# A Minibinder at the Methionine Loop of Rubredoxin

A methionine sits between a proline and a cysteine in a loop of rubredoxin from *Syntrophus aciditrophicus*, offering a flexible, nonpolar side chain to a partner. This rubredoxin was the target of a 94-residue minibinder.

Target sequence: MNPGREGKMEKYKCSVCFYVYDPERGDPKSGIPPGTAFEDLPDNWTCPMCRSAKSKFSPSKPRHFSHPPGS

Starting binder: PPPFAQIIQAPNGNMVIIYAKDGKVFVANIDTDIRQEVDEEDVLEYIKENPPTREQLEAALKAVKDQIKKTKDPNHLKILKEMQEAIEAAIKAL

The predicted pose of the binder on its target:
């Protein structure tokens, strides 16, 4: 059962190798099932591509969804 | 994008290769059958700051060729040969 209140999990990008963690895919080879938010990954989780630490990842923002007007 | 390849030094001495193919940019680890298309803009900025050297590319080419000799999985072999072609083209472009 989905909780029903939070609809969207953010993708996160590795700053070292540019691998994107996609919560809808998870990381099954490391025991992380699909549907796992990045925030719920263990602190010792590492990038499946380059094995860099979880701390090397940052949110991968959606494409230019909103543009504040410039001053 | 133009032909390019560059190496990212992974922990444990594993080698991760960024390379262009068919107008797209990929990242792959030579020890696994994992390949992912990545954002070209991120890679181009990285390559600008970290241009490949002949020594780096020749070491990567040797490592990929050595892995091809050990690899029986057809999908992994396909990715390794793709990486080999990209590295060879990058060496020619130096």
């Amino acid at each position: 059962m989905n909780p029903g209140r939070e609809g969207k999990m953010e993708k996160y990008k590795c700053s070292v190798c540019f691998y994107v963690y996609d919560p809808e895919r998870g990381d099954p080879k490391s025991g992380i099932p699909p549907g796992t938010a990045f925030e719920d990954l263990p602190d010792n989780w590492t990038c499946p591509m380059c094995r860099s630490a979880k701390s090397k990842f940052s949110p991968s923002k959606p494409r230019h969804f909103s543009h504040p007007p410039g001053s | 994008p133009p032909p390019f390849a560059q190496i990212i030094q992974a922990p444990n001495g594993n080698m991760v290769i960024i390379y262009a193919k068919d107008g797209k940019v990929f990242v792959a680890n030579i020890d696994t059958d994992i390949r992912q298309e990545v954002d070209e803009e991120d890679v181009l900025e990285y390559i600008k700051e970290n241009p490949p050297t002949r020594e780096q590319l020749e070491a990567a080419l040797k490592a990929v060729k050595d892995q091809i000799k050990k690899t029986k999985d057809p999908n992994h072999l396909k990715i390794l040969k793709e990486m080999q072609e990209a590295i060879e083209a990058a060496i020619k472009a130096l």

All structures and binding effects described here were computed, and would need confirming by experiment. Each design was made from the best one so far, the working design, and compared with it. Mutations were always in the binder and were kept only when they improved the prediction.

At the start, the binder's four strands faced the target's Met49 and nearby residues, while its first helix reached the target's Phe18 and Lys13.

## The strands facing Met49

The first design, p.Ile34Val, was about as likely to bind, by the model. On the fourth strand, valine rested against the target's Met49 as isoleucine had, so one carbon fewer seemed to matter little.

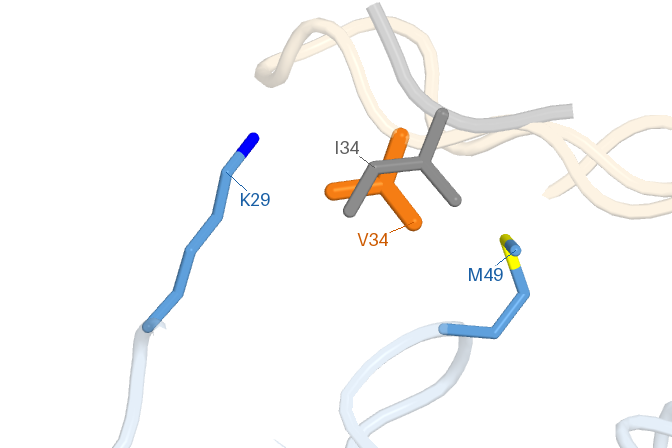
The p.Ile34Val mutation near target Lys29 and Met49, with the old side chain gray, the new one orange and target residues blue. In every panel, a dashed line is a polar contact in that particular model; the text counts only contacts that most of the models share.

With p.Ile34Asn, predicted binding was again essentially unchanged. The polar amide only grazed the target's Lys29 and Met49, suggesting that close nonpolar packing from this position was dispensable here.

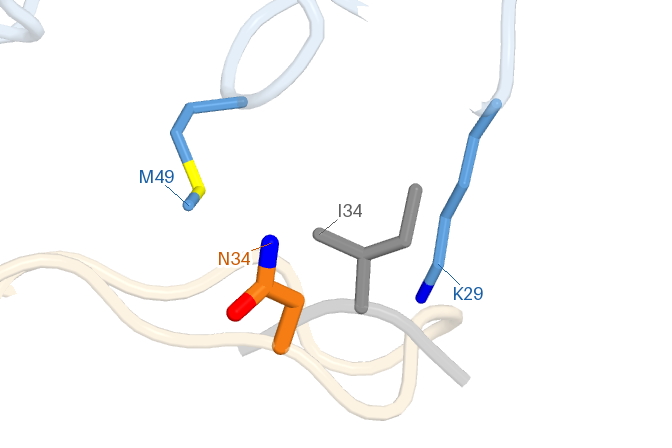
The p.Ile34Asn mutation with target Lys29 and Met49.

The pair p.Pro11Thr/p.Val27Pro was predicted to impair binding severely. Pro11, on the first strand, had lain against the target's Arg51, and Val27, on the third, against Met49. No reliable pose emerged. Proline lacks a backbone NH and may have disrupted its strand, but neither mutation was tested alone.

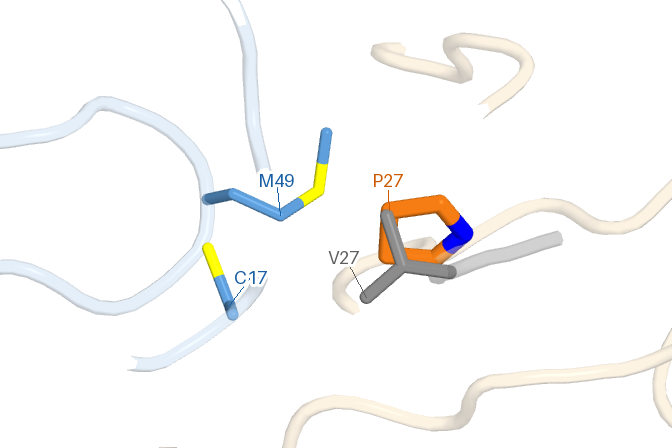
The p.Val27Pro mutation with target Cys17 and Met49.

Shortening a fourth-strand amide with p.Gln36Asn made the binder less likely to bind, by the model. Both residues packed against the target's Tyr19 and hydrogen-bonded to the backbone of its Val20. The contacts thus left the loss unexplained, though the shorter reach may have strained their geometry.

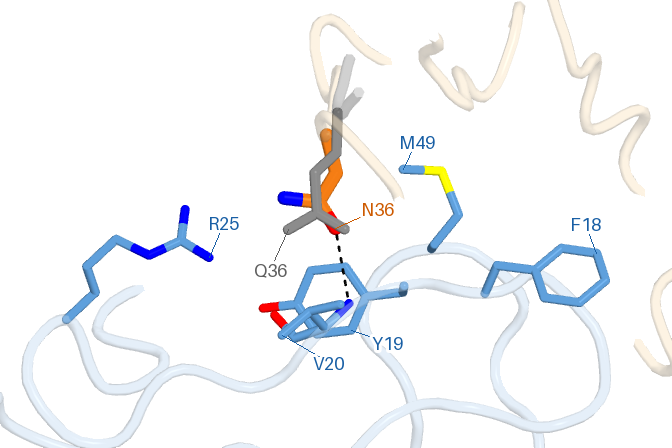
The p.Gln36Asn mutation with target Phe18, Tyr19 and Val20.

Predicted binding suffered heavily with p.Ile8Phe/p.Asn29His. First-strand Ile8 had touched the target's Val16 and Cys17, and third-strand Asn29 had hydrogen-bonded to the Met49 backbone. The model could not place the mutant confidently; either ring might have been too bulky.

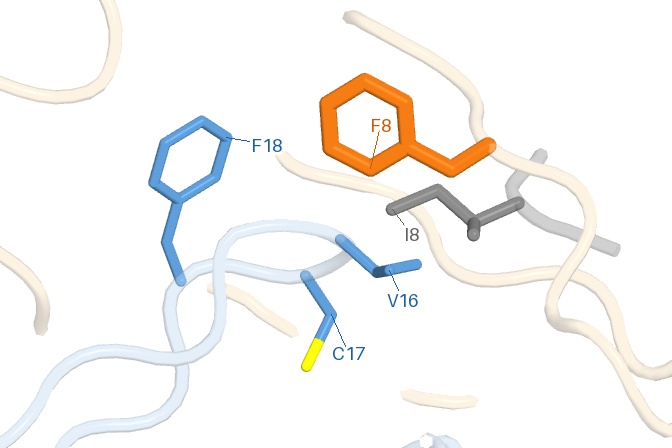
The p.Ile8Phe mutation with target Val16, Cys17 and Phe18.

On its own, p.Asn29Met was predicted to impair binding. Methionine packed against the target's Met49 but could not make asparagine's hydrogen bond, and a new contact from binder Val16 to target Cys17 did not compensate. The exposed backbone apparently favored a polar partner.

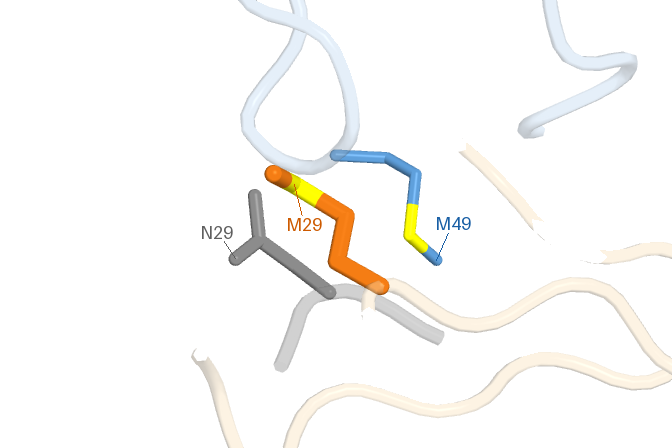
The p.Asn29Met mutation with target Met49.

The design p.Val27Thr/p.Asn29Ser was less likely to bind, by the model. Threonine merely brushed the target's Cys17 and Met49, while serine, perhaps too short, touched Met49 without the hydrogen bond. Binder Ile18 also left target Phe18. Either mutation could have been responsible.

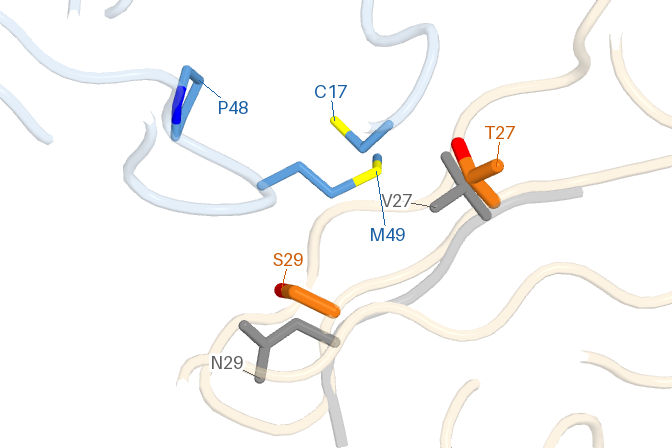
The p.Val27Thr/p.Asn29Ser mutations with target Cys17, Pro48 and Met49.

On the second strand, p.Val16Ile made no appreciable difference to predicted binding. Isoleucine kept valine's contacts with the target's Met49 and Cys50, and binder Ile34 gained one with Pro48. There seemed to be room for the extra carbon, but no reward.

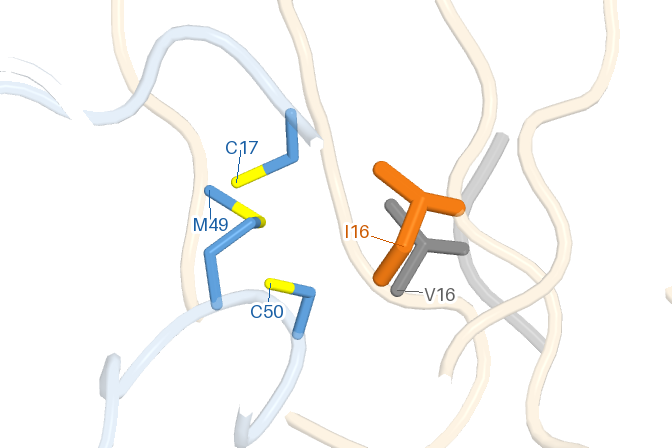
The p.Val16Ile mutation with target Cys17, Met49 and Cys50.

## Around Pro48 and Tyr19

The loop mutation p.Thr32Gln was predicted to improve binding. Threonine had made no lasting target contact, whereas the longer glutamine just reached Pro48 and Arg51. Binder Ile34 also met Pro48, and binder Glu41 formed a salt bridge with target Arg63, so the benefit may have been partly indirect. This became the working design.

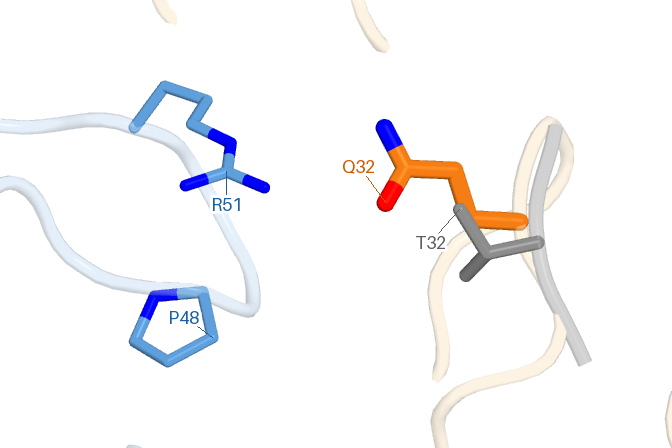
The p.Thr32Gln mutation with target Pro48 and Arg51.

With p.Ala28Ile/p.Gln36Gly, the binder was far less likely to bind, by the model. Third-strand residue 28 only skimmed the target's Met49 before and after. Glycine gave up the packing on Tyr19 and Val20 and the backbone hydrogen bond, a plausible cause, though not an isolated one. Some contacts formed elsewhere, but the recent ones from binder Ile34 and Glu41 disappeared.

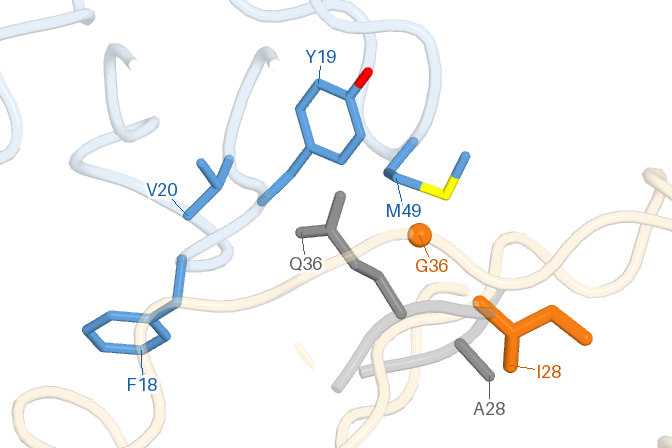
The p.Ala28Ile/p.Gln36Gly mutations with target Tyr19, Val20 and Met49.

The combination p.Val16Leu/p.Ile34Tyr was predicted to impair binding greatly. Leucine still touched the target's Met49 and Cys50, and tyrosine packed on Met49 and hydrogen-bonded to the Pro48 backbone. Binder Gln36, however, lost its packing on Val20. These modest changes hardly explained the drop, although either new shape could have crowded the interface.

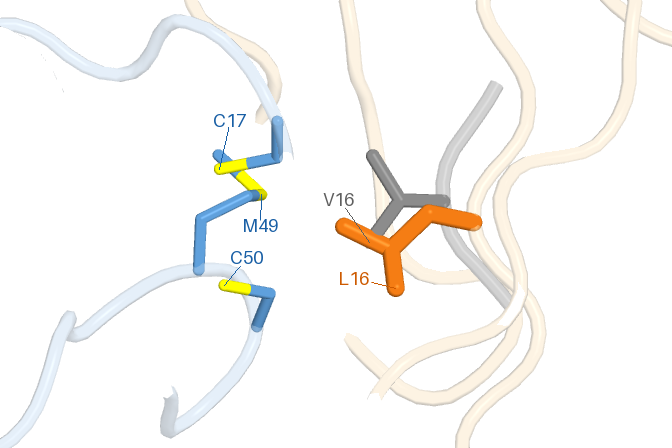
The p.Val16Leu mutation with target Cys17, Met49 and Cys50.

Predicted binding held roughly steady with p.Ile34Met. Methionine preserved the contacts with the target's Pro48 and Met49. Binder Pro11, Asn14 and Gln32 gained contacts along that loop, while Gln36 stopped packing on Val20. Additional contacts did not guarantee a better design.

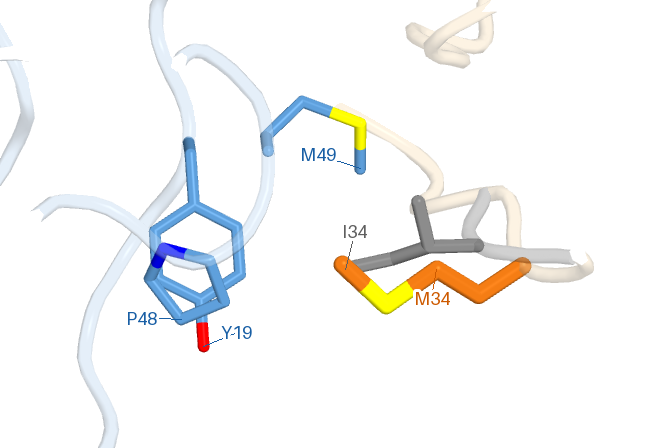
The p.Ile34Met mutation with target Tyr19, Pro48 and Met49.

The design p.Val27Ile/p.Asp39Leu was more likely to bind, by the model. Where valine had packed only on the target's Met49, isoleucine also reached Cys17 and Tyr19, plausibly filling the nonpolar space between them. Loop residue 39 had no steady contact in either form, but removing its charge could have contributed. Binder Val16 gained contact with Cys17, and at target Phe18, binder Val43 gained contact while Asp42 lost it. Both mutations entered the working design.

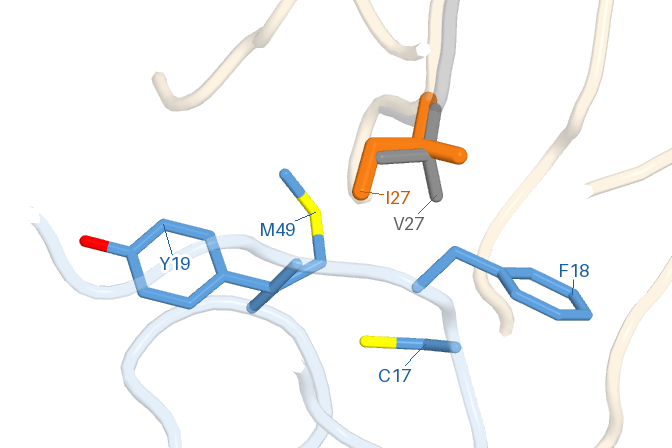
The p.Val27Ile mutation with target Cys17, Tyr19 and Met49.

## The Val20 backbone and the charged rim

A large predicted impairment followed p.Gln36Met/p.Asp42Asn. Methionine covered the target's Tyr19 and Val20 but lacked the hydrogen bond. In the first helix, neutral asparagine forfeited aspartate's salt bridge to target Lys13. Binder Gln32 also lost a hydrogen bond it had by then formed with Arg51. The share of each loss was unknown.

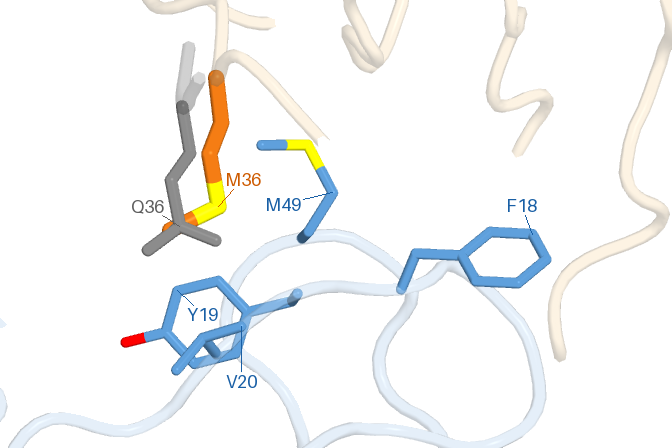
The p.Gln36Met mutation with target Tyr19, Val20 and Met49.

The pair p.Pro11Asp/p.Asp42Glu left the binder about as likely to bind, by the model. Residue 11 stayed marginal, moving from the target's Cys50 and Ser52 toward Lys56, and glutamate paired with Arg63 in place of Lys13. Binder Asn12 gained hydrogen bonds to the target backbone while Ala10 and Ile18 lost packing, so the changes may have cancelled.

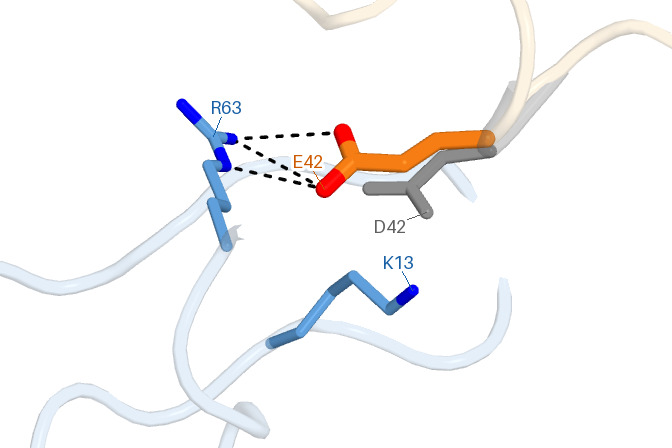
The p.Asp42Glu mutation with target Lys13 and Arg63.

With p.Gln32Glu/p.Gln36Tyr, the model predicted sharply impaired binding. Glutamate turned the hydrogen bond with target Arg51 into a salt bridge. Tyrosine lay against Tyr19, Arg25 and Met49 but abandoned Val20 and its backbone. Neither charge pairing nor a broad ring appeared to replace that bond.

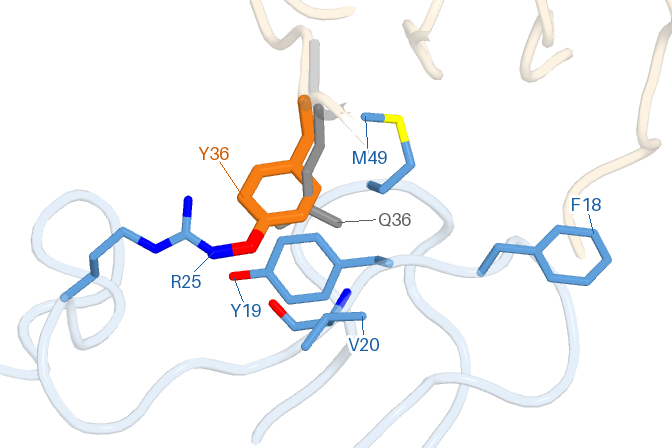
The p.Gln36Tyr mutation with target Tyr19, Val20, Arg25 and Met49.

The design p.Ile34Val/p.Gln36Asn was much less likely to bind, by the model. Valine lost the target's Pro48 and scarcely reached Met49, while asparagine kept Tyr19 but lost Val20. The bond from binder Gln32 to Arg51 also vanished. The earlier single mutations pointed to position 36, though shortening two neighbors together may have deepened the loss.

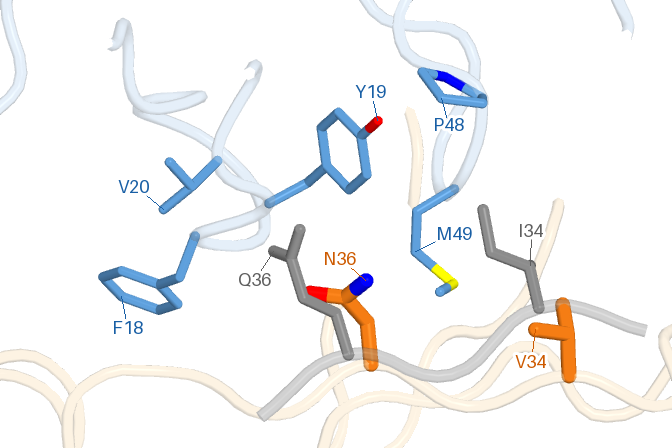
The p.Ile34Val/p.Gln36Asn mutations with target Tyr19, Val20, Pro48 and Met49.

The combination p.Asp33Gly/p.Asp42Glu was predicted to improve binding. Fourth-strand residue 33 lost its backbone hydrogen bond to target Lys29, while the longer glutamate formed salt bridges with both Lys13 and Arg63. Binder Asn29 added a bond to the Pro48 backbone and Glu37 a backbone bond to Arg63, although binder Ile18 left Phe18. Glu42 had brought no gain alongside Asp11, so glycine's flexibility may have helped, but neither mutation was isolated. Both were kept.

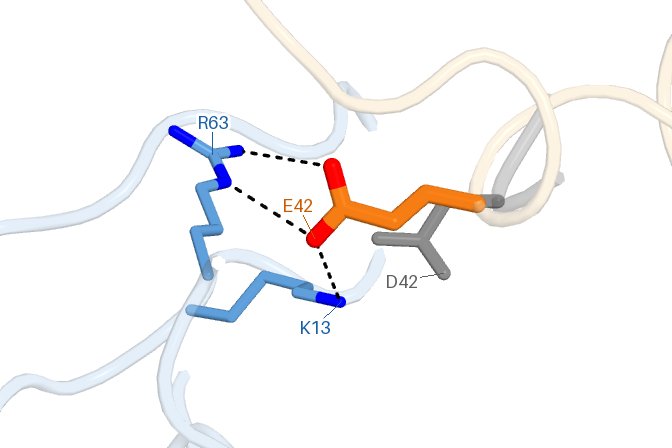
The p.Asp42Glu mutation with target Lys13 and Arg63, the old binder overlaid on the new pose.

## The whole interface

The best design carried p.Val27Ile/p.Thr32Gln/p.Asp33Gly/p.Asp39Leu/p.Asp42Glu. It was far more likely to bind than the starting design, by the model, and its interface was predicted with confidence. Leu39 now packed against the target's Arg63 and Phe65.

Final binder: PPPFAQIIQAPNGNMVIIYAKDGKVFIANIDQGIRQEVLEEEVLEYIKENPPTREQLEAALKAVKDQIKKTKDPNHLKILKEMQEAIEAAIKAL

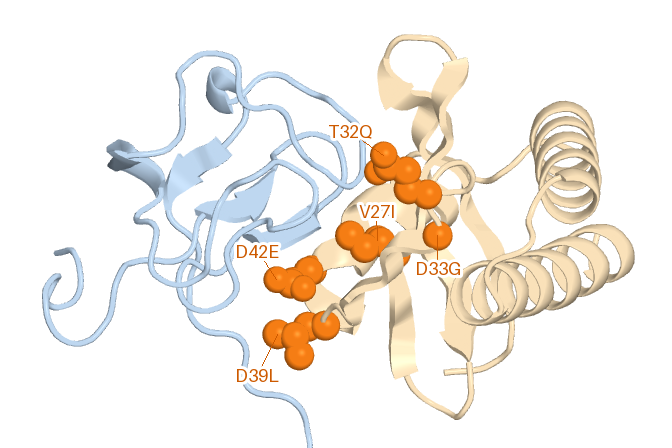
The final complex, with the target pale blue, the binder pale orange and side chains that differ from the start as orange spheres.

The predictions favored aliphatic side chains at binder positions 8, 16 and 27 against the target's Cys17, Tyr19 and Met49, with binder Val43 and Tyr46 covering Phe18. Position 34 tolerated valine, asparagine or methionine as single mutations.

They also favored two amides that reached the target's backbone: binder Asn29 for Pro48 and Met49, and binder Gln36 for Val20. Every design that replaced either was predicted to impair binding. At the rim, the preferred combination placed Gln32 by target Arg51, Gly33 beside it, Leu39 by Phe65, and Glu42 between Lys13 and Arg63.

On less certain evidence from paired mutations, the predictions argued against proline or threonine at position 27 and rings at 8 or 34. Their clearest warning was against trading the backbone hydrogen bonds of positions 29 and 36 for nonpolar contact.